An antibody Fv against a Rhizopus APSES-type domain

How does an antibody grip a surface that is already comfortable in water? Our site, on an HTH APSES-type domain-containing protein from Rhizopus, mixes carboxylates, amides and exposed backbone with a few hydrophobic side chains. Burying a polar group means stripping away its water, and the binder has to repay that cost. Every effect on binding described here is a prediction, obtained by scoring interfaces that are themselves computer models.

The target sequence is: MDLNHSRPSLNVVDWEHENTACYQIEARDICVSRRQDNDMVNCTKLLNLAGLSRTRREAILNDEGHRVVARVGSMALKGVWLPLDRAKYLAETYGLTDLLYPLLVNDPSNFLSSQSN

The starting Fv is: VH: QVQLVQSGAEVKKPGASVKVSCRASGYTSTKSISSWVRQAPGQGLEWMGWINPGGGRADYSQKLQGRVTMTTDTSTNTVYMELRTLQSDDTAVYYCARRIKDEDDKDPRHIKDVWGQGTTVTVSS VL: DVVMTQSPLSLPVTLGQPASISCRSSQSLLYSEGDLRLNWFQQGPGQSPRRLIYKASNRLSGVPDRFSGSGSGTDFTLKISRVEAEDVGVYYCMQTLQFPRTFGGGTKVEIK

The predicted pose of the binder on its target:
Amino acid sequence: MDLNHSRPSLNVVDWEHENTACYQIEARDICVSRRQDNDMVNCTKLLNLAGLSRTRREAILNDEGHRVVARVGSMALKGVWLPLDRAKYLAETYGLTDLLYPLLVNDPSNFLSSQSN
Amino acid sequence: QVQLVQSGAEVKKPGASVKVSCRASGYTSTKSISSWVRQAPGQGLEWMGWINPGGGRADYSQKLQGRVTMTTDTSTNTVYMELRTLQSDDTAVYYCARRIKDEDDKDPRHIKDVWGQGTTVTVSS
Amino acid sequence: DVVMTQSPLSLPVTLGQPASISCRSSQSLLYSEGDLRLNWFQQGPGQSPRRLIYKASNRLSGVPDRFSGSGSGTDFTLKISRVEAEDVGVYYCMQTLQFPRTFGGGTKVEIK
Repeated sequence: MDLNHSRPSLNVVDWEHENTACYQIEARDICVSRRQDNDMVNCTKLLNLAGLSRTRREAILNDEGHRVVARVGSMALKGVWLPLDRAKYLAETYGLTDLLYPLLVNDPSNFLSSQSN
Repeated sequence: QVQLVQSGAEVKKPGASVKVSCRASGYTSTKSISSWVRQAPGQGLEWMGWINPGGGRADYSQKLQGRVTMTTDTSTNTVYMELRTLQSDDTAVYYCARRIKDEDDKDPRHIKDVWGQGTTVTVSS
Repeated sequence: DVVMTQSPLSLPVTLGQPASISCRSSQSLLYSEGDLRLNWFQQGPGQSPRRLIYKASNRLSGVPDRFSGSGSGTDFTLKISRVEAEDVGVYYCMQTLQFPRTFGGGTKVEIK
């Protein structure tokens, strides 16, 4: 069994409104993204992946001090973005570390090279 | 207005390296992604990779992984693409491109791509 | 990699007549509702490429309205309603949904 075929694929997409690119992973039909320019992660999507209700997600995200809200553009990129260390904390708290591993490592681009062939 | 000016044509032998520069004039922001595209004689366009100067991250096509390095010099608003271990099929015109966007303008129709003039690299023995 | 297939390879057109260029991707280019990651580029003779269309159907500023893009999923079309002499060149589609970005093989538009 080829482990590369059975795990979520890392991708890179353009975010023209923010003039940057994002690493992203799709899991359980939810895309979780990380900006290349500042390493912030879309934690609205991360908490949705965890299965939390909208009310619970909002409560958690409203307690974050260093958050940035993206309100326009693609639905996959809208939401509340947090610094990488906060995203790692939430992933650990809700059992998502293994699922999001390629996105949350120091250099996600190493997982792009595993997609060839 | 905004122009991307690339370094001049180069003739190289197999096994050598080339470093192409791409300097933006008339543009003060260094946050734009810079992409590199090449075109072999009589052939179509091939995407090589990009560099995001905000985070310093570069992503390269798998075909070129290990042979290409893209870097920035923010003080001169210049992006570099270095291709090593040149082969004859690396003969091509190399283009840089940047997206120009007014940070206050949220209308996506107003985003413009600016392309350099191209740099011809010829690899021959 | 996502394979982009263009047809025709060469398209001779009479001035003032319509032209239609087809592009097919090996997988869907839908990123999210309303966001198809398909672009069209034009390269005139001896010139650098320029982008005409983003998100399959949206013209960039300064692109004449005789150019229109359409399509969904895996099948995309660029139309020129009335070909002008300045439209001569090679047209490329490019997908930006999956890394790495990939171009189609090109369609050469020429006046017959």

H: and L: mark the binder's heavy and light chains, and residues without a prefix belong to the target. Numbering runs sequentially along each chain.

In the starting model, H:R99 and L:R101 form salt bridges with D14, while L:R37 hydrogen bonds to its backbone. CDR-H2 lies against T20, Y23, Q36 and D39, and CDR-L1 reaches Q24 and the region around S74. This design is our first reference, and any mutant that scores above the reference takes its place.

We begin with H:Y27F and L:R101Y, a mutant that scores far below the reference. H:Y27 has no consistent target contact to lose, but tyrosine cannot reproduce the salt bridge from L:R101 to D14. The missing charge is the likelier cause, although the mutant cannot be placed reliably on the target, so its contacts are unknown.

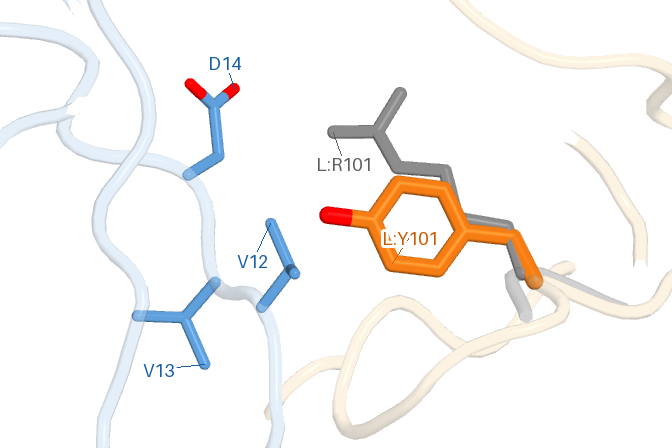
L:R101Y is laid onto the reference pose near V12, V13 and D14, with the old side chain gray, the new one orange and target residues blue. In every panel, a dashed line is a polar contact in that particular model; a bond that most other predictions lack is treated as absent in the text.

With H:G55S and L:S32D, the design scores above the reference. Both original residues only graze the target. H:S55 now hydrogen bonds to the backbone of Q36 and rests against D37, while L:D32 meets S74 and M75 and bonds to the M75 backbone. H:R99 also gains a salt bridge with E16. Small polar side chains seem to suit these edges, though we cannot divide the credit. Both replacements carry forward.

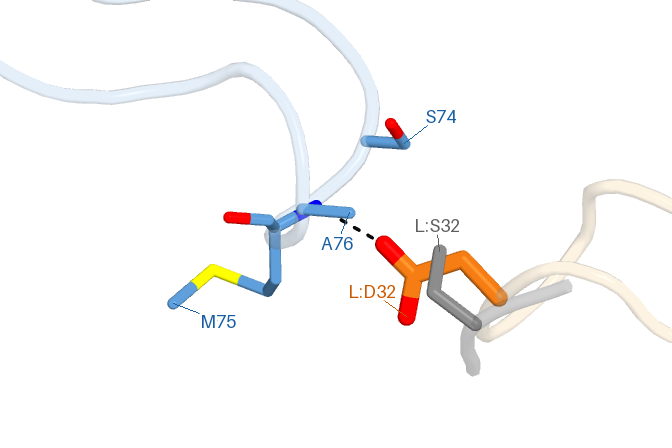
L:S32D is shown beside S74, M75 and A76.

Combining H:S32R with L:L97F gives a score below the reference. The arginine makes fuller contact with N19, and the phenylalanine keeps the hydrogen bond to N11, which uses the binder's backbone. Elsewhere, L:R51 loses its salt bridge with E16, which may outweigh the added packing.

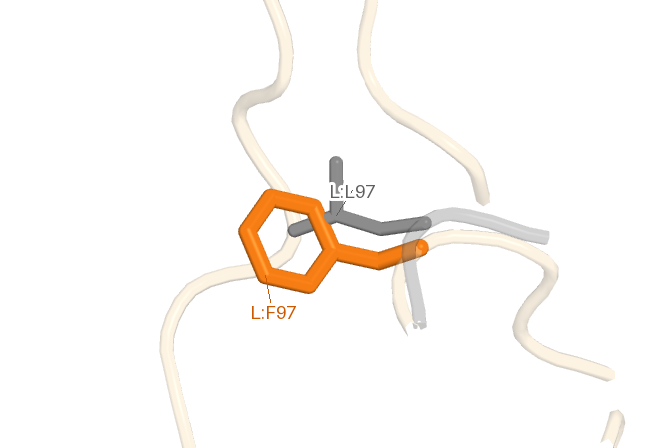
L:L97F is shown with no target residue near enough to draw.

The H:N52H and H:D59E mutant scores far below the reference. H:N52 hydrogen bonds to T20 and lies against Q36 and D37, whereas histidine retains only D37. H:D59 bonds to Y23 and Q36, whereas glutamate, with the same charge and an extra methylene, sits against V12 instead. The light chain's backbone bonds to N11 also disappear. This polar patch probably depends on exact geometry, which even a conservative replacement can disturb.

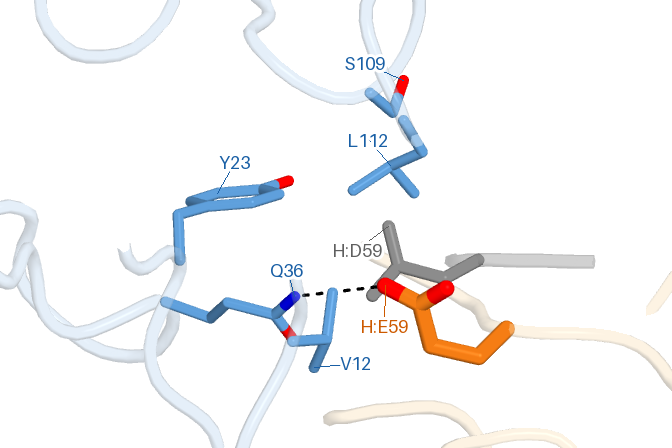
H:D59E appears among V12, Y23, Q36, S109 and L112.

Next come H:N52L and L:R37S, which together score below the reference. Leucine still touches T20, Q36 and D37, but its side chain cannot hydrogen bond. Serine no longer reaches the D14 backbone, and H:D59 loses Y23. L:D32 gains a bond to the A76 backbone, apparently too little compensation.

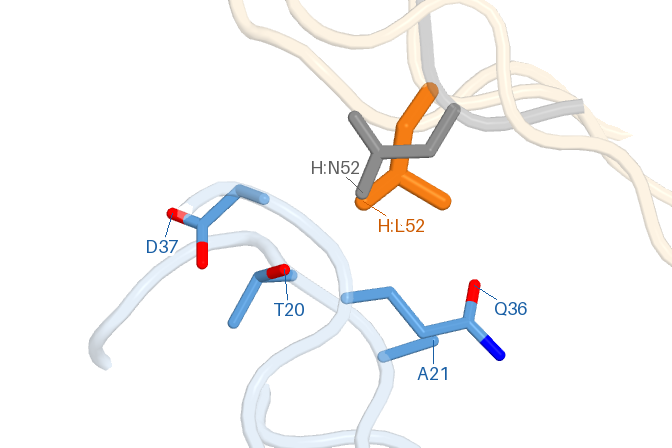
H:N52L is drawn with T20, A21, Q36 and D37.

Pairing H:P53I with L:F99I puts the score above the reference. Neither residue at H:53 holds a steady target contact. L:I99 stays against V12 but gives up L112 and its backbone bond to N11. The backbones of H:K31 and H:R99 gain bonds to N19, while those from H:R57 to N106 and from H:D59 to Y23 are lost. These exchanges do not clearly explain the gain; perhaps the loops settle more comfortably. This mutant becomes the reference.

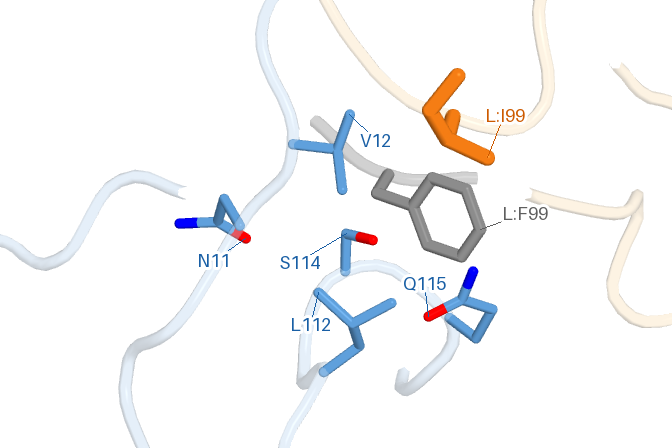
L:F99I is shown with N11, V12, L112, S114 and Q115.

Now take H:R99T with H:I100Y, which scores far below the reference. Arginine's long, charged side chain lets H:R99 bridge to D14 and E16 and hydrogen bond to N19. Threonine keeps none of this, and the new tyrosine merely brushes N19. Taking a cation away from these carboxylates is the most plausible cause.

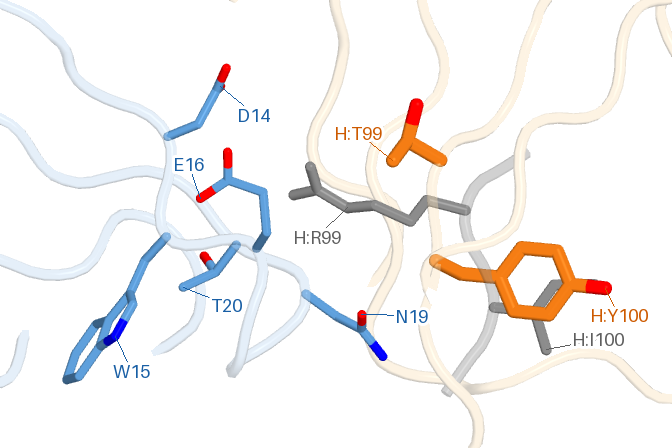
H:R99T and H:I100Y appear beside D14, W15, E16, N19 and T20.

A mutant carrying H:S32G and H:G54P scores above the reference. H:G32 only skims N19, as the serine does, but H:P54 adds packing against D37. H:N52 recovers its contact with Q36 and H:R57 its bond to the N106 backbone, while H:K31 loses its bond to N19. Proline restricts the backbone and may steady CDR-H2, although the glycine could also contribute. We keep both replacements.

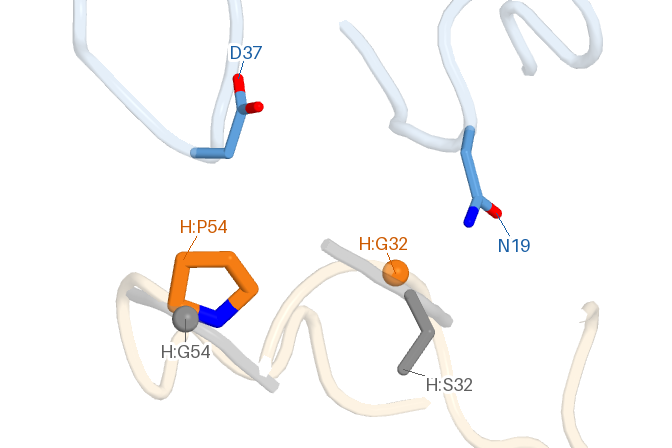
H:S32G and H:G54P are drawn with N19 and D37.

For L:R37T with L:L97F, the score falls below the reference. Threonine loses the bond to the D14 backbone, and phenylalanine loses leucine's faint contact with V12. H:N52 gains a bond to Q36 without rescuing the mutant. As with serine earlier, a short side chain at L:37 seems unable to span the gap.

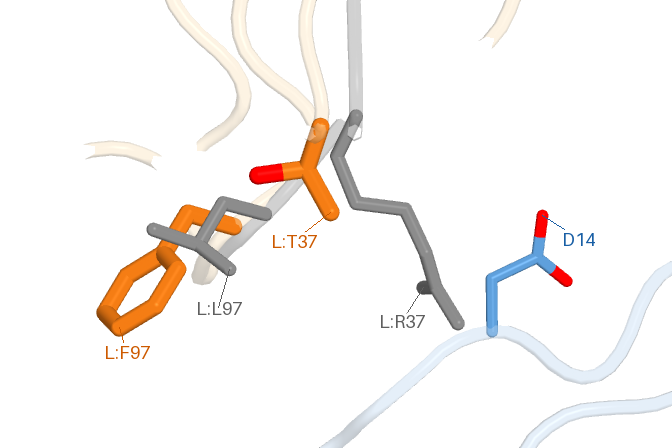
L:R37T and L:L97F are shown with D14.

Together, H:G32N and H:N52D score far below the reference. No dependable bound arrangement emerges, so we can reason only from the old contacts. H:G32 hardly meets N19, while H:N52 bonds to T20 right beside D37. Aspartate preserves asparagine's shape but removes its side-chain hydrogen bond donor and brings a negative charge, which D37 may repel.

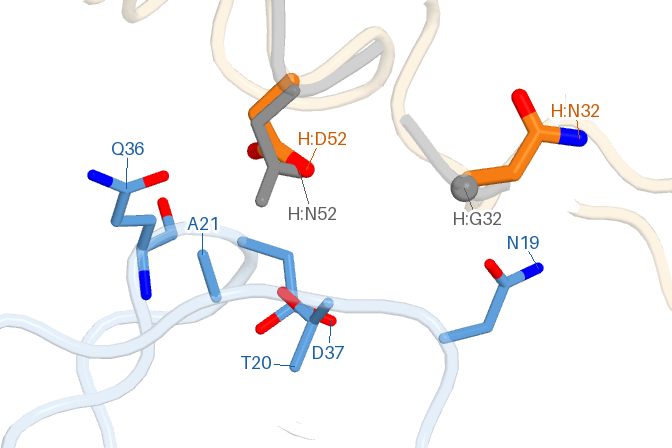
H:N52D and H:G32N are laid onto the reference pose near N19, T20, A21, Q36 and D37.

The mutant with L:Y31W and L:R37H scores about level with the reference. The binder shifts on the target. Tryptophan keeps a hydrogen bond to Q24 but trades V13 and S74 for S9, N11, E26 and C31, and histidine leaves the D14 backbone to lie against V13. H:D59 gains a bond to S109, while H:R57 loses its packing on Y23. Gains and losses appear to cancel, and the reference stays.

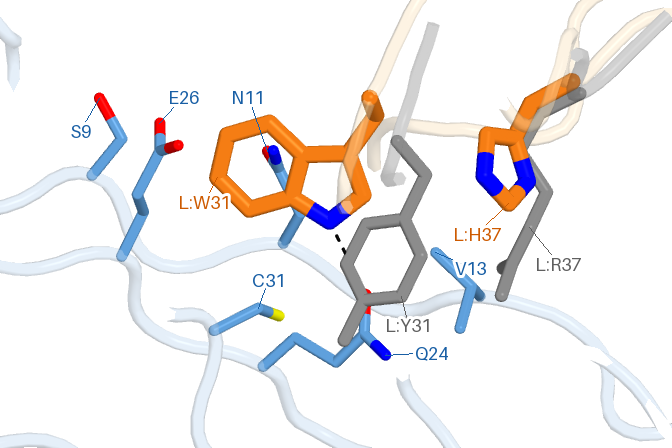
L:Y31W and L:R37H appear near S9, N11, V13, Q24, E26 and C31, with the old binder laid onto the new pose.

When H:R99T is combined with H:I111E, the mutant scores below the reference. Threonine again forfeits the D14 salt bridge and the bonds to N19. Isoleucine's packing against E16 dwindles to a glancing contact from glutamate. Removing positive charge and adding negative charge probably both work against this acidic stretch.

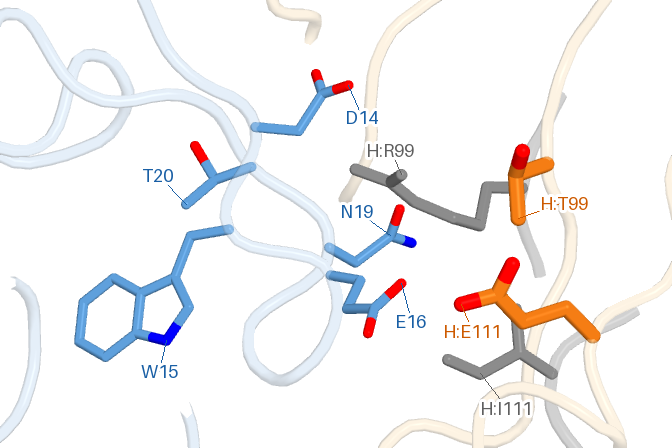
H:R99T and H:I111E are drawn with D14, W15, E16, N19 and T20.

H:R57L with L:R101G scores far below the reference. Leucine preserves the packing against Y23 and Q36 but loses the D39 salt bridge and the bonds to the backbones of Q36 and N106. Glycine loses the D14 salt bridge. Any relief from removing the positive charge near R34 seems too small to offset these losses, though we cannot say which arginine matters more.

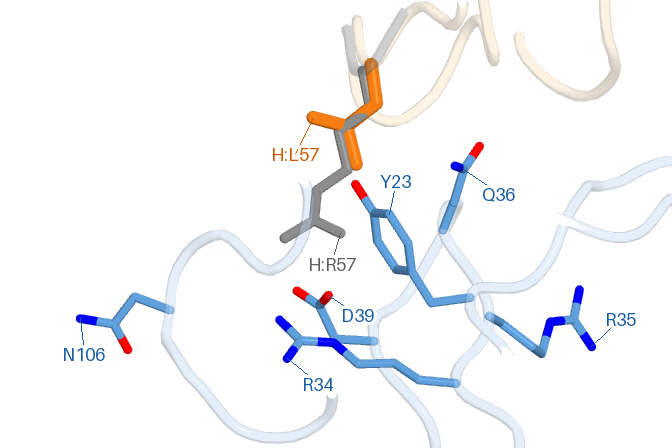
H:R57L sits among Y23, R34, R35, Q36, D39 and N106.

Introducing H:P54V and H:S55R brings the score below the reference. Valine loses proline's contact with D37. The arginine bonds to the backbone of D37 in place of Q36 and forms a salt bridge with D39, but H:N52 loses Q36, and H:R57 loses Y23 and N106. The new salt bridge apparently does not repay the disturbance to its neighbours.

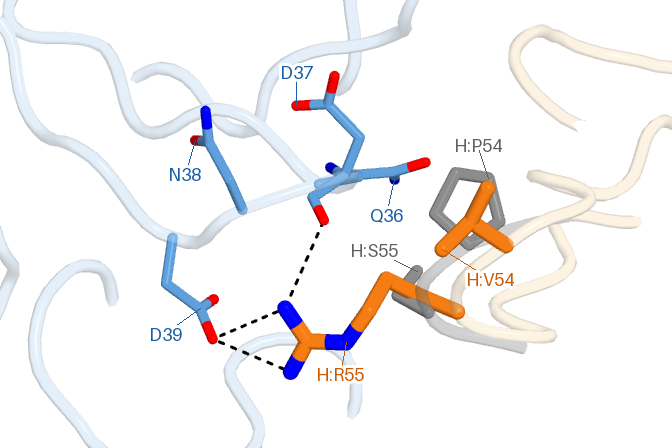
H:S55R and H:P54V are shown beside Q36, D37, N38 and D39.

With L:Y31K and L:R37L, we get a score below the reference. Neither new side chain engages the target consistently, so the packing on V13 and S74 and the bonds to Q24 and the D14 backbone vanish. L:E33 takes over the M75 backbone bond from L:D32, and L:R101 loses its D14 salt bridge. This suggests that CDR-L1 helps position other parts of the light chain.

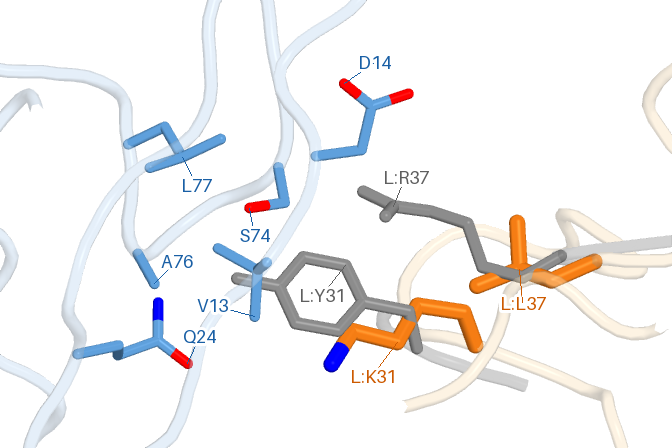
L:Y31K and L:R37L appear with V13, D14, Q24, S74, A76 and L77.

The best design overall therefore carries H:S32G, H:P53I, H:G54P, H:G55S, L:S32D and L:F99I. It scores far above the starting Fv, and its interface is predicted with confidence.

Its sequence is: VH: QVQLVQSGAEVKKPGASVKVSCRASGYTSTKGISSWVRQAPGQGLEWMGWINIPSGRADYSQKLQGRVTMTTDTSTNTVYMELRTLQSDDTAVYYCARRIKDEDDKDPRHIKDVWGQGTTVTVSS VL: DVVMTQSPLSLPVTLGQPASISCRSSQSLLYDEGDLRLNWFQQGPGQSPRRLIYKASNRLSGVPDRFSGSGSGTDFTLKISRVEAEDVGVYYCMQTLQIPRTFGGGTKVEIK

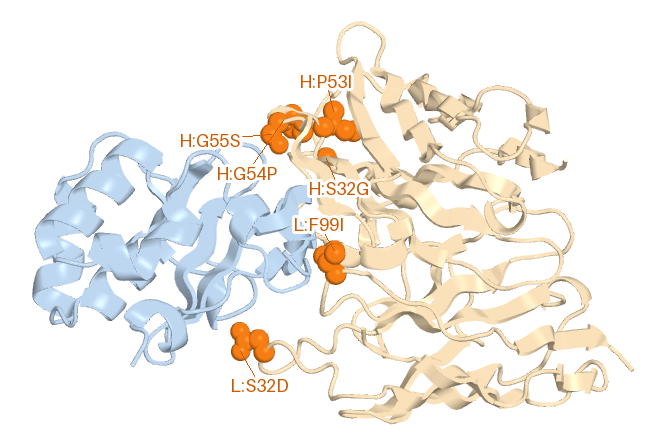
The final complex shows the target in pale blue and the binder in pale orange, with side chains that differ from the start as orange spheres.

So what does this target want? Because the replacements come in pairs, lessons about single positions are inferences. The predictions favor arginines facing the target's acids: H:R99 and L:R101 at D14, L:R51 at E16, and H:R57 at D39. In CDR-H2 they favor a close polar fit, with a neutral amide at H:52 for T20, and serine at H:55 and the short aspartate at H:59 for Q36, alongside isoleucine at H:53 and proline at H:54.

On the light chain, they favor an aromatic residue at L:31 that can hydrogen bond to Q24, aspartate at L:32 beside M75, and isoleucine at L:99 against V12. Arginine suits L:37, where it reaches the D14 backbone, although histidine is tolerated in a shifted pose together with L:W31.

The predictions argue against stripping out the interface arginines, adding acids beside E16 or D37, and trading a well-placed hydrogen bond for packing alone. The favored changes leave the charged anchors in place and adjust the loops around them.